Biochemist: The target is a YugN-like family protein: MLIENSNLEGMTSDLGHLDKESEKIGFVRWQWEYTRATYDLKFTNGTDEYFLRFNTRAIEGKLENPDAVLKIEHIYIGRATFPHGLDYESPVPENILKAAKGKLEELKQALA

The starting binder is an antibody Fv: VH: QVQLVESGGGVVRPGRSLRLSCAASGFLFILFDMNWVRQAPGKGLEWVAYIHTGGDEKYYRDSVKGRFTISRDDSKNTLYLQMNSLRTEDTAVYYCARINIDFDYEKGTPITSVVWGLGTTVTVSS VL: DIVMTQSPLSLSVTPGEPASISCRSSQSVLFNGIVDFLDWYLQKPGHSPQLLIYLASNRYSGVPDRFSGSGSGTEYTLKISRVEAEDVGVYYCMQHQDYRLTFGQGTKLEIK

Predicted structure:
């Protein structure tokens, strides 16, 4: 499920600052390309797990340098079905969605 | 259920145009890079074109550059390939494909996540 | 472009015997010393490609354990410990380190 109107899409930050502030909030970065990185925050509801995820792309430099400038792309949440990836069709519980939006507001304020 | 379905193939004469479509369902299409891959009769798989999520970056194999245009309509969950100035060597089955890396937190390792379409046949002959 | 070279291009195997296919890349597809961006596909006659091995050595869900992958950097091998009739088709290695996918030429496996 896409999360619209977060006011984070299109924001820019250097890698070092984004890593620092997102980690404080609980995000984990993973990266398998030199110009793109993904940030995940896990939520649990019973036996189900949900990941709040946002993708980033380097618009200046490469991700081996903490001064690289990243642009935040789309923000979304899905139910974990690994190794098959995230399920975007299953409904996200309202308490999980509310918590995820709260974490996005924390991140927005931290990057401002 | 994640699915990709191509359409728009057919038989055309050299120099003509075709537009292929790929309808996506069961996933948030806007989030993913998309690809066209083709296979000539009796030949191997060959990458044709790539489009980044949101459509701001596009890349092509050299043999189709300037003739083919990849595009996407995220509101319709549809990938396109506009093929102009078709040549006999463009004769192939065309697949759309979603190929991305995800992370398996149970194993602590990256995984490849892949979806192939069923293919649509393009025949360019006089 | 990263050129992928498969060997052999054709195999004829007695059922129950092993098979081995090699794939060599013109440059390293190993990301950051950690992850090899090399997948193996089987295309059965009349079908779309299906993923067998991802990221050099990991069996995809539902793939029999007689299939294994190995290698790193520029040299990769797919092994079938005991070939079965259902294994007939064309095997492709594919690299996807960046946006440009490149495939090996394919290895046609037939039963003697």
């Amino acid at each position: 499920m896409l999360i619209e109107n977060s006011n984070l899409e299109g924001m820019t930050s250097d890698l070092g600052h984004l890593d620092k502030e997102s980690e404080k909030i609980g995000f984990v970065r993973w990266q398998w390309e030199y110009t793109r990185a993904t940030y995940d925050l896990k939520f649990t509801n019973g036996t189900d797990e949900y990941f709040l995820r946002f993708n980033t792309r380097a618009i200046e430099g490469k991700l081996e340098n903490p001064d690289a400038v990243l642009k935040i792309e789309h923000i979304y949440i899905g139910r974990a079905t690994f190794p098959h990836g995230l399920d975007y069709e299953s409904p996200v519980p309202e308490n999980i969605l509310k918590a995820a939006k709260g974490k996005l507001e924390e991140l927005k304020q931290a990057l401002a | 259920q994640v699915q990709l379905v191509e359409s728009g193939g057919g038989v055309v004469r050299p120099g003509r145009s075709l537009r292929l479509s790929c309808a996506a369902s069961g996933f948030l299409f806007i989030l993913f890079d998309m690809n066209w891959v083709r296979q000539a009769p009796g030949k191997g798989l060959e990458w044709v074109a790539y489009i980044h999520t949101g459509g701001d970056e596009k890349y092509y194999r050299d043999s189709v550059k300037g003739r083919f245009t990849i595009s996407r309509d995220d509101s319709k969950n549809t990938l396109y390939l506009q093929m102009n100035s078709l040549r006999t060597e463009d004769t192939a089955v065309y697949y759309c494909a979603r190929i991305n890396i995800d992370f398996d937190y149970e194993k602590g390792t990256p995984i490849t996540s892949v979806v192939w379409g069923l293919g649509t046949t393009v025949t360019v002959s006089s | 472009d990263i050129v992928m070279t498969q060997s052999p291009l054709s195999l004829s195997v007695t059922p129950g015997e092993p098979a081995s296919i090699s794939c060599r890349s013109s440059q390293s597809v190993l990301f950051n010393g950690i992850v090899d961006f090399l997948d193996w596909y089987l295309q059965k006659p009349g079908h779309s490609p299906q993923l067998l091995i991802y990221l050099a050595s990991n069996r995809y869900s539902g793939v029999p354990d007689r299939f294994s992958g190995s290698g790193s950097g520029t040299e990769y091998t797919l092994k079938i410990s005991r070939v079965e009739a259902e294994d007939v088709g064309v095997y492709y290695c594919m690299q996807h380190q960046d946006y440009r996918l490149t495939f090996g030429q394919g290895t046609k496996l037939e039963i003697k």

Where do they meet?

Structural biologist: At a surface of strands and loops. The target's strands present R36, R53, R57, H74 and Y76, while its loops supply W32, E33, Y34, F82 and Y88. All structures and binding effects here are computed, not measured. Binder residues are marked heavy or light, and numbering is sequential along each chain.

Biochemist: With the start as our reference, does heavy D102L make the binder stick better?

Structural biologist: No, predicted binding worsens. This CDR-H3 aspartate forms a salt bridge with target R53, whereas leucine only grazes target G85. Heavy F103 and Y105 also lose some packing. Despite new contacts nearby, the loop seems to need that charge pair.

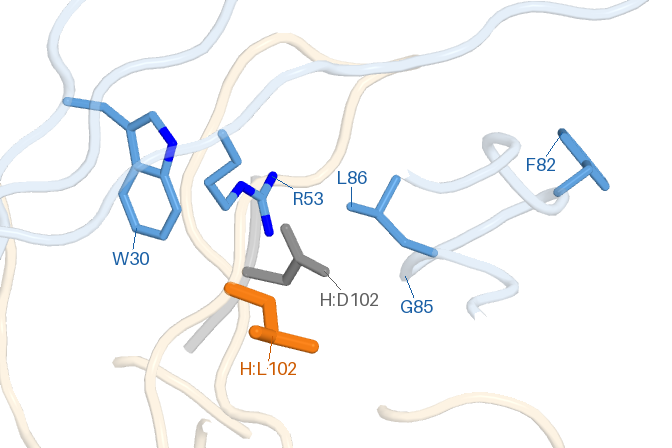
Heavy D102L near target R53 and G85, with the old side chain gray, the new one orange and target residues blue. Dashes in these pictures mark polar contacts in a single prediction; only those that persist from model to model count as bonds in the text.

Biochemist: Gain, loss or no change from heavy I101L?

Structural biologist: No change is predicted. Both isomers rest against target W32 from CDR-H3, apparently offering its ring similar hydrophobic cover. Isoleucine stays.

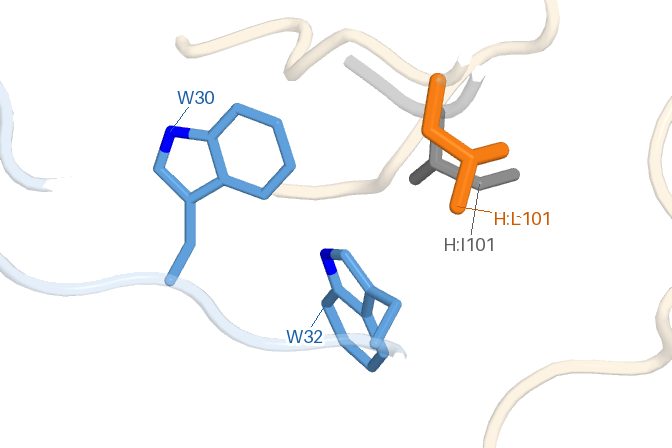
Heavy I101L beside target W30 and W32.

Biochemist: Would heavy E57Y disrupt binding?

Structural biologist: No, modelled binding looks undisturbed. In CDR-H2, a salt bridge to target R57 gives way to tyrosine packing against that arginine, which may compensate. The reference keeps glutamate.

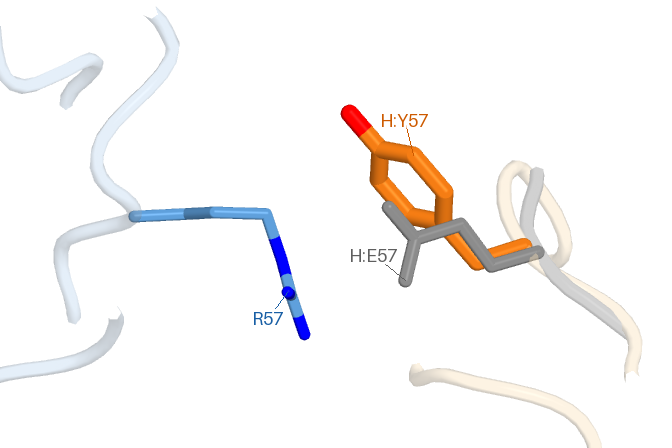
Heavy E57Y beside target R57.

Biochemist: How does light Q97Y compare with the reference?

Structural biologist: It outperforms it in predicted affinity and becomes the new reference. This CDR-L3 position is peripheral: glutamine skims target E33, and tyrosine skims target Y34. Light Y99 gains a hydrogen bond to target E33, while heavy H52 and light F31 shed contacts, so the benefit may be indirect.

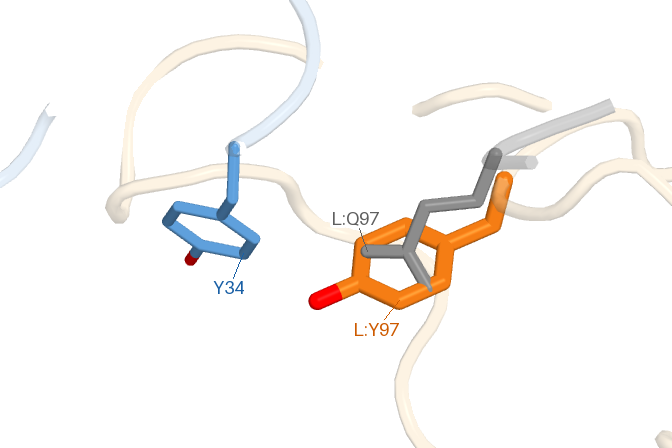
Light Q97Y near target Y34.

Biochemist: Does light V35I lose or gain affinity?

Structural biologist: Neither, by prediction. Both CDR-L1 side chains lie against target W32, and the extra carbon seems to add little. Valine remains.

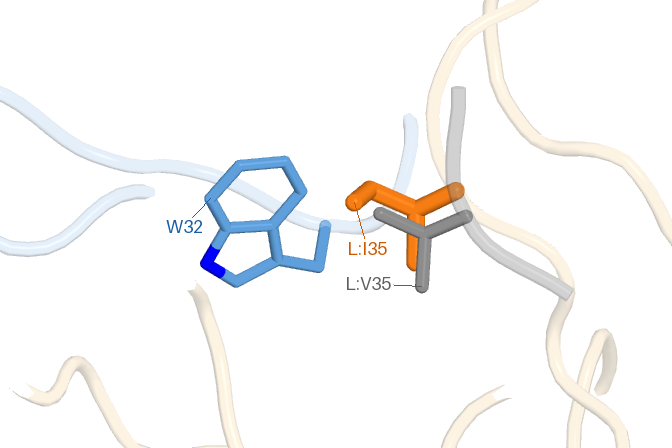
Light V35I beside target W32.

Biochemist: Is heavy L31V a help, a hindrance or neither?

Structural biologist: A predicted help, and it is carried forward. In CDR-H1, valine keeps leucine's contacts with target H74 and Y76 but lets go of Y88, while heavy L28 now reaches target Y76. A beta-branched side chain, which forks close to the backbone, may seat the loop better against these strands.

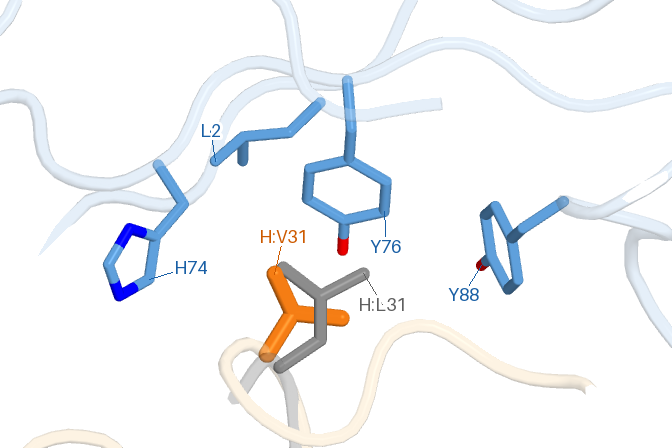
Heavy L31V with target H74, Y76 and Y88.

Biochemist: Does light I34V/V35A improve binding?

Structural biologist: No, computed binding stays roughly level, and the pair is not kept. Both CDR-L1 positions still touch target W32 after shrinking, which suggests that their exact bulk matters little.

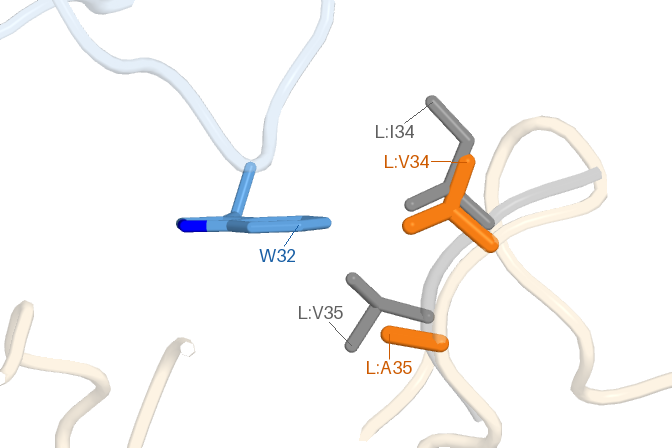
Light I34V/V35A beside target W32.

Biochemist: Gain, loss or no change from heavy I30L/D104F?

Structural biologist: A large predicted loss. In CDR-H1, leucine retains contact with target H74 and adds L2. In CDR-H3, aspartate lies against target F82, but phenylalanine merely brushes target T81. Heavy I111 also loses target F82, and heavy E106 approaches the like-charged target E49. A disturbed CDR-H3 is a plausible cause, though neither substitution is tested alone.

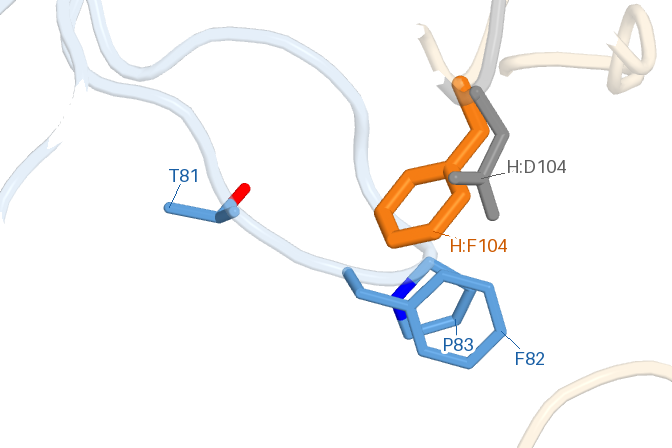
Heavy D104F with target T81, F82 and P83.

Biochemist: Would heavy S113E disrupt binding?

Structural biologist: No, it is expected to enhance binding, and it joins the reference. This CDR-H3 serine makes no lasting target contact, while glutamate hydrogen-bonds to the backbone of target G85, probably thanks to its longer reach. Heavy Y105 also gains a hydrogen bond to target W30.

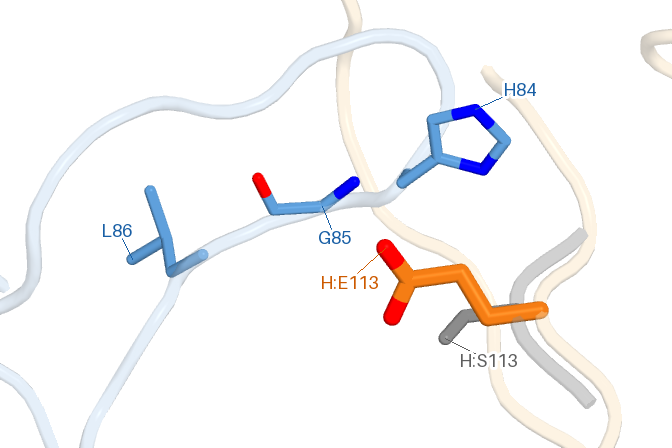
Heavy S113E with target H84, G85 and L86.

Biochemist: How does heavy H52D/light F37K compare with the reference?

Structural biologist: It comes out ahead in predicted affinity, and both substitutions are kept. In CDR-H2, aspartate replaces histidine's hydrogen bond to target R57 with a salt bridge, although heavy D56 loses its own bridge there. In CDR-L1, lysine preserves phenylalanine's packing against target W32 and adds a hydrogen bond to its backbone. Backbone hydrogen bonds also appear from heavy D102 to target W32 and from light N32 to target Y34. Either substitution, or both, could be responsible.

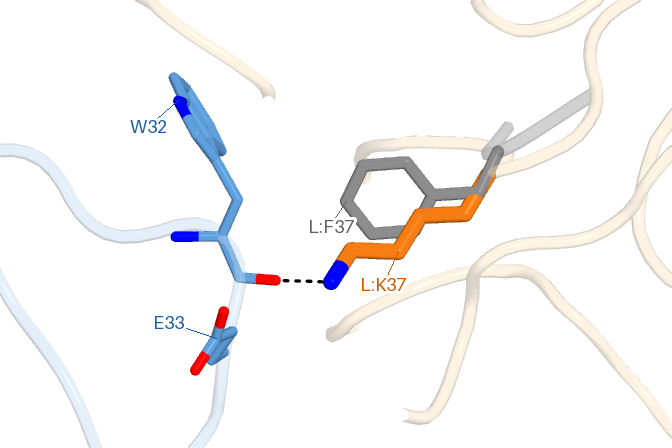
Light F37K beside target W32 and E33.

Biochemist: Does light F31R lose or gain affinity?

Structural biologist: It loses predicted affinity. This CDR-L1 phenylalanine spans target Q31, W32, E33 and Y34, while arginine touches only E33, without forming a salt bridge. Heavy D102 also loses its backbone bond to target W32. Added contacts between light N32 and target Y34 apparently cannot replace the ring's broad coverage.

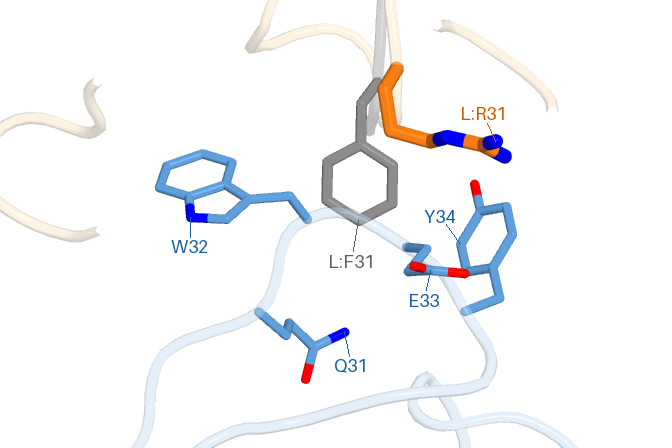
Light F31R with target Q31, W32, E33 and Y34.

Biochemist: What is your verdict on heavy D52W: help, hindrance or neither?

Structural biologist: Neither, in the model, so aspartate stays. Tryptophan gives up the salt bridge but lies against target R36 and R57. Heavy D56 regains its bridge to target R57, and heavy T53 forms a backbone hydrogen bond with it, which may balance the loss.

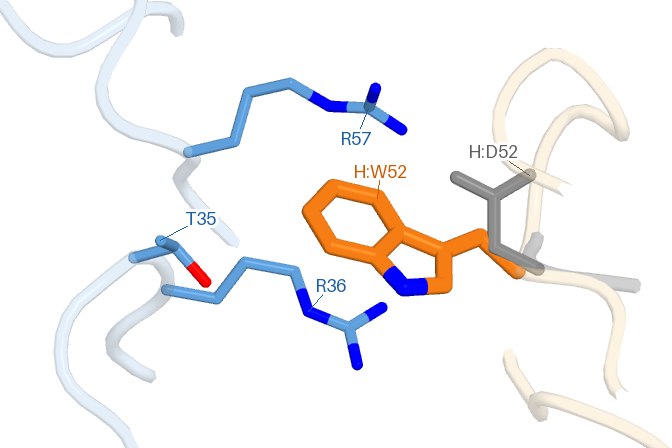
Heavy D52W with target T35, R36 and R57.

Biochemist: Does heavy T53S/light Y99K tighten binding?

Structural biologist: No, predicted binding stays about where it was, and neither is adopted. In CDR-H2, threonine and serine both just skim target R36, R57 and E73. In CDR-L3, lysine trades tyrosine's hydrogen bond and packing for a salt bridge to target E33, but sits near the positive target R36. Attraction and repulsion may cancel.

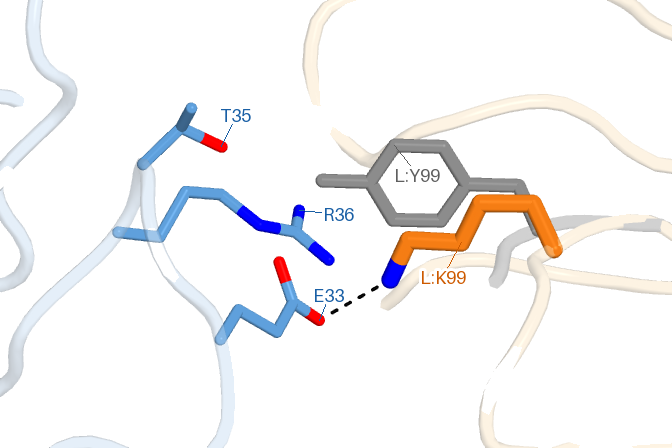
Light Y99K with target E33, T35 and R36.

Biochemist: Gain, loss or no change from heavy T53Y?

Structural biologist: No change is computed, so threonine remains. Tyrosine turns glancing contacts into packing against target R36, N55, E73 and H74, with a hydrogen bond to E73. Light K37 meanwhile loses its packing with target W32. More contacts need not mean stronger predicted binding.

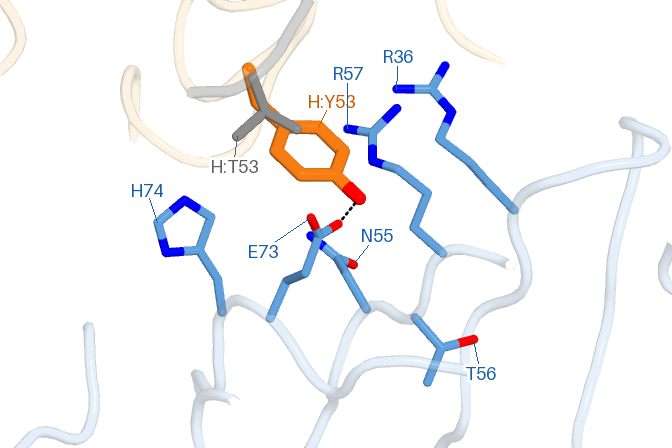
Heavy T53Y among target R36, N55, E73 and H74.

Biochemist: Would heavy D52E disrupt binding?

Structural biologist: No, it looks undisturbed in the prediction. The longer acid still pairs with target R57, and heavy Y50 gains a hydrogen bond to target R36. Either length seems to fit, and the reference stands.

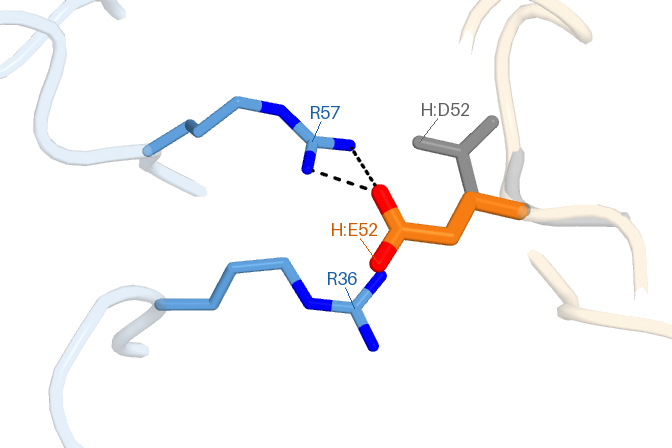
Heavy D52E beside target R36 and R57.

Biochemist: How does light Y97N compare?

Structural biologist: It closely matches the reference in modelled affinity, and tyrosine stays. Asparagine loses the faint touch on target Y34 and finds no stable partner. The ring therefore seems dispensable, and the contacts do not explain its earlier advantage over glutamine.

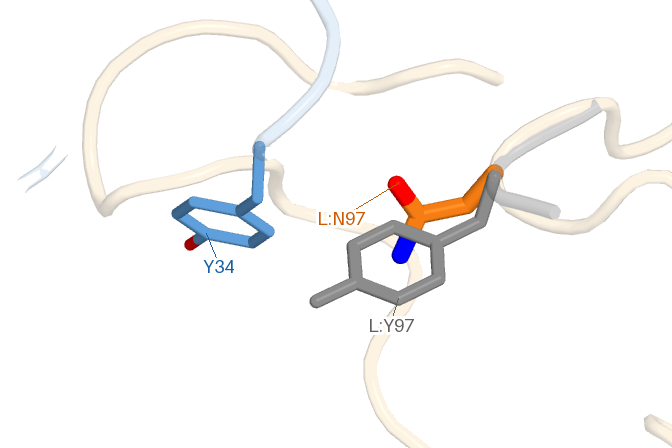
Light Y97N near target Y34.

Biochemist: Does heavy V31I lose or gain affinity?

Structural biologist: Neither is predicted, and valine is retained. Isoleucine holds target H74 and Y76 and reaches Y88 as well. Leucine touches those same residues yet trails valine, so beta branching may matter more than contact with target Y88.

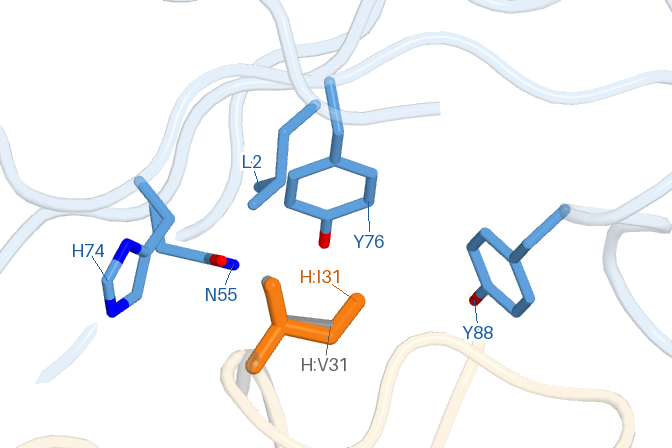
Heavy V31I with target H74, Y76 and Y88.

Biochemist: Which variant is best overall?

Structural biologist: The one carrying heavy L31V/H52D/S113E and light F37K/Q97Y. It is predicted to bind far better than the start, with a confidently modelled interface: VH: QVQLVESGGGVVRPGRSLRLSCAASGFLFIVFDMNWVRQAPGKGLEWVAYIDTGGDEKYYRDSVKGRFTISRDDSKNTLYLQMNSLRTEDTAVYYCARINIDFDYEKGTPITEVVWGLGTTVTVSS VL: DIVMTQSPLSLSVTPGEPASISCRSSQSVLFNGIVDKLDWYLQKPGHSPQLLIYLASNRYSGVPDRFSGSGSGTEYTLKISRVEAEDVGVYYCMQHYDYRLTFGQGTKLEIK

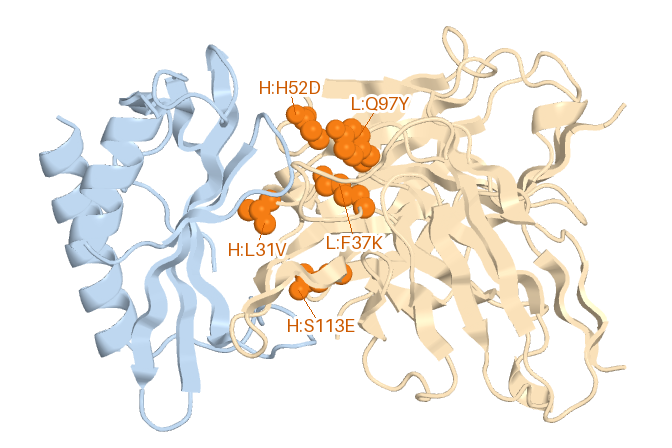
The final complex, with the target pale blue, the binder pale orange and side chains that differ from the start as orange spheres.

Biochemist: What does this target want from a binder?

Structural biologist: The predictions favor broad cover of the target's W32 loop, with an aromatic ring at light 31 and aliphatic side chains, of less critical shape, at heavy 101 and light 34 and 35. In CDR-H3 they favor aspartate at heavy 102 for target R53 and glutamate at heavy 113 for the target's G85 backbone, alongside the aromatic contacts of heavy F103 and Y105. Against target H74 and Y76, they prefer a beta-branched residue at heavy 31.

Lysine at light 37 and aspartate at heavy 52 are favored as a pair, though glutamate or tryptophan serves about as well facing target R57. The predictions argue against swapping the heavy 102 acid for leucine, replacing the light 31 ring with arginine and, above all, combining heavy I30L/D104F.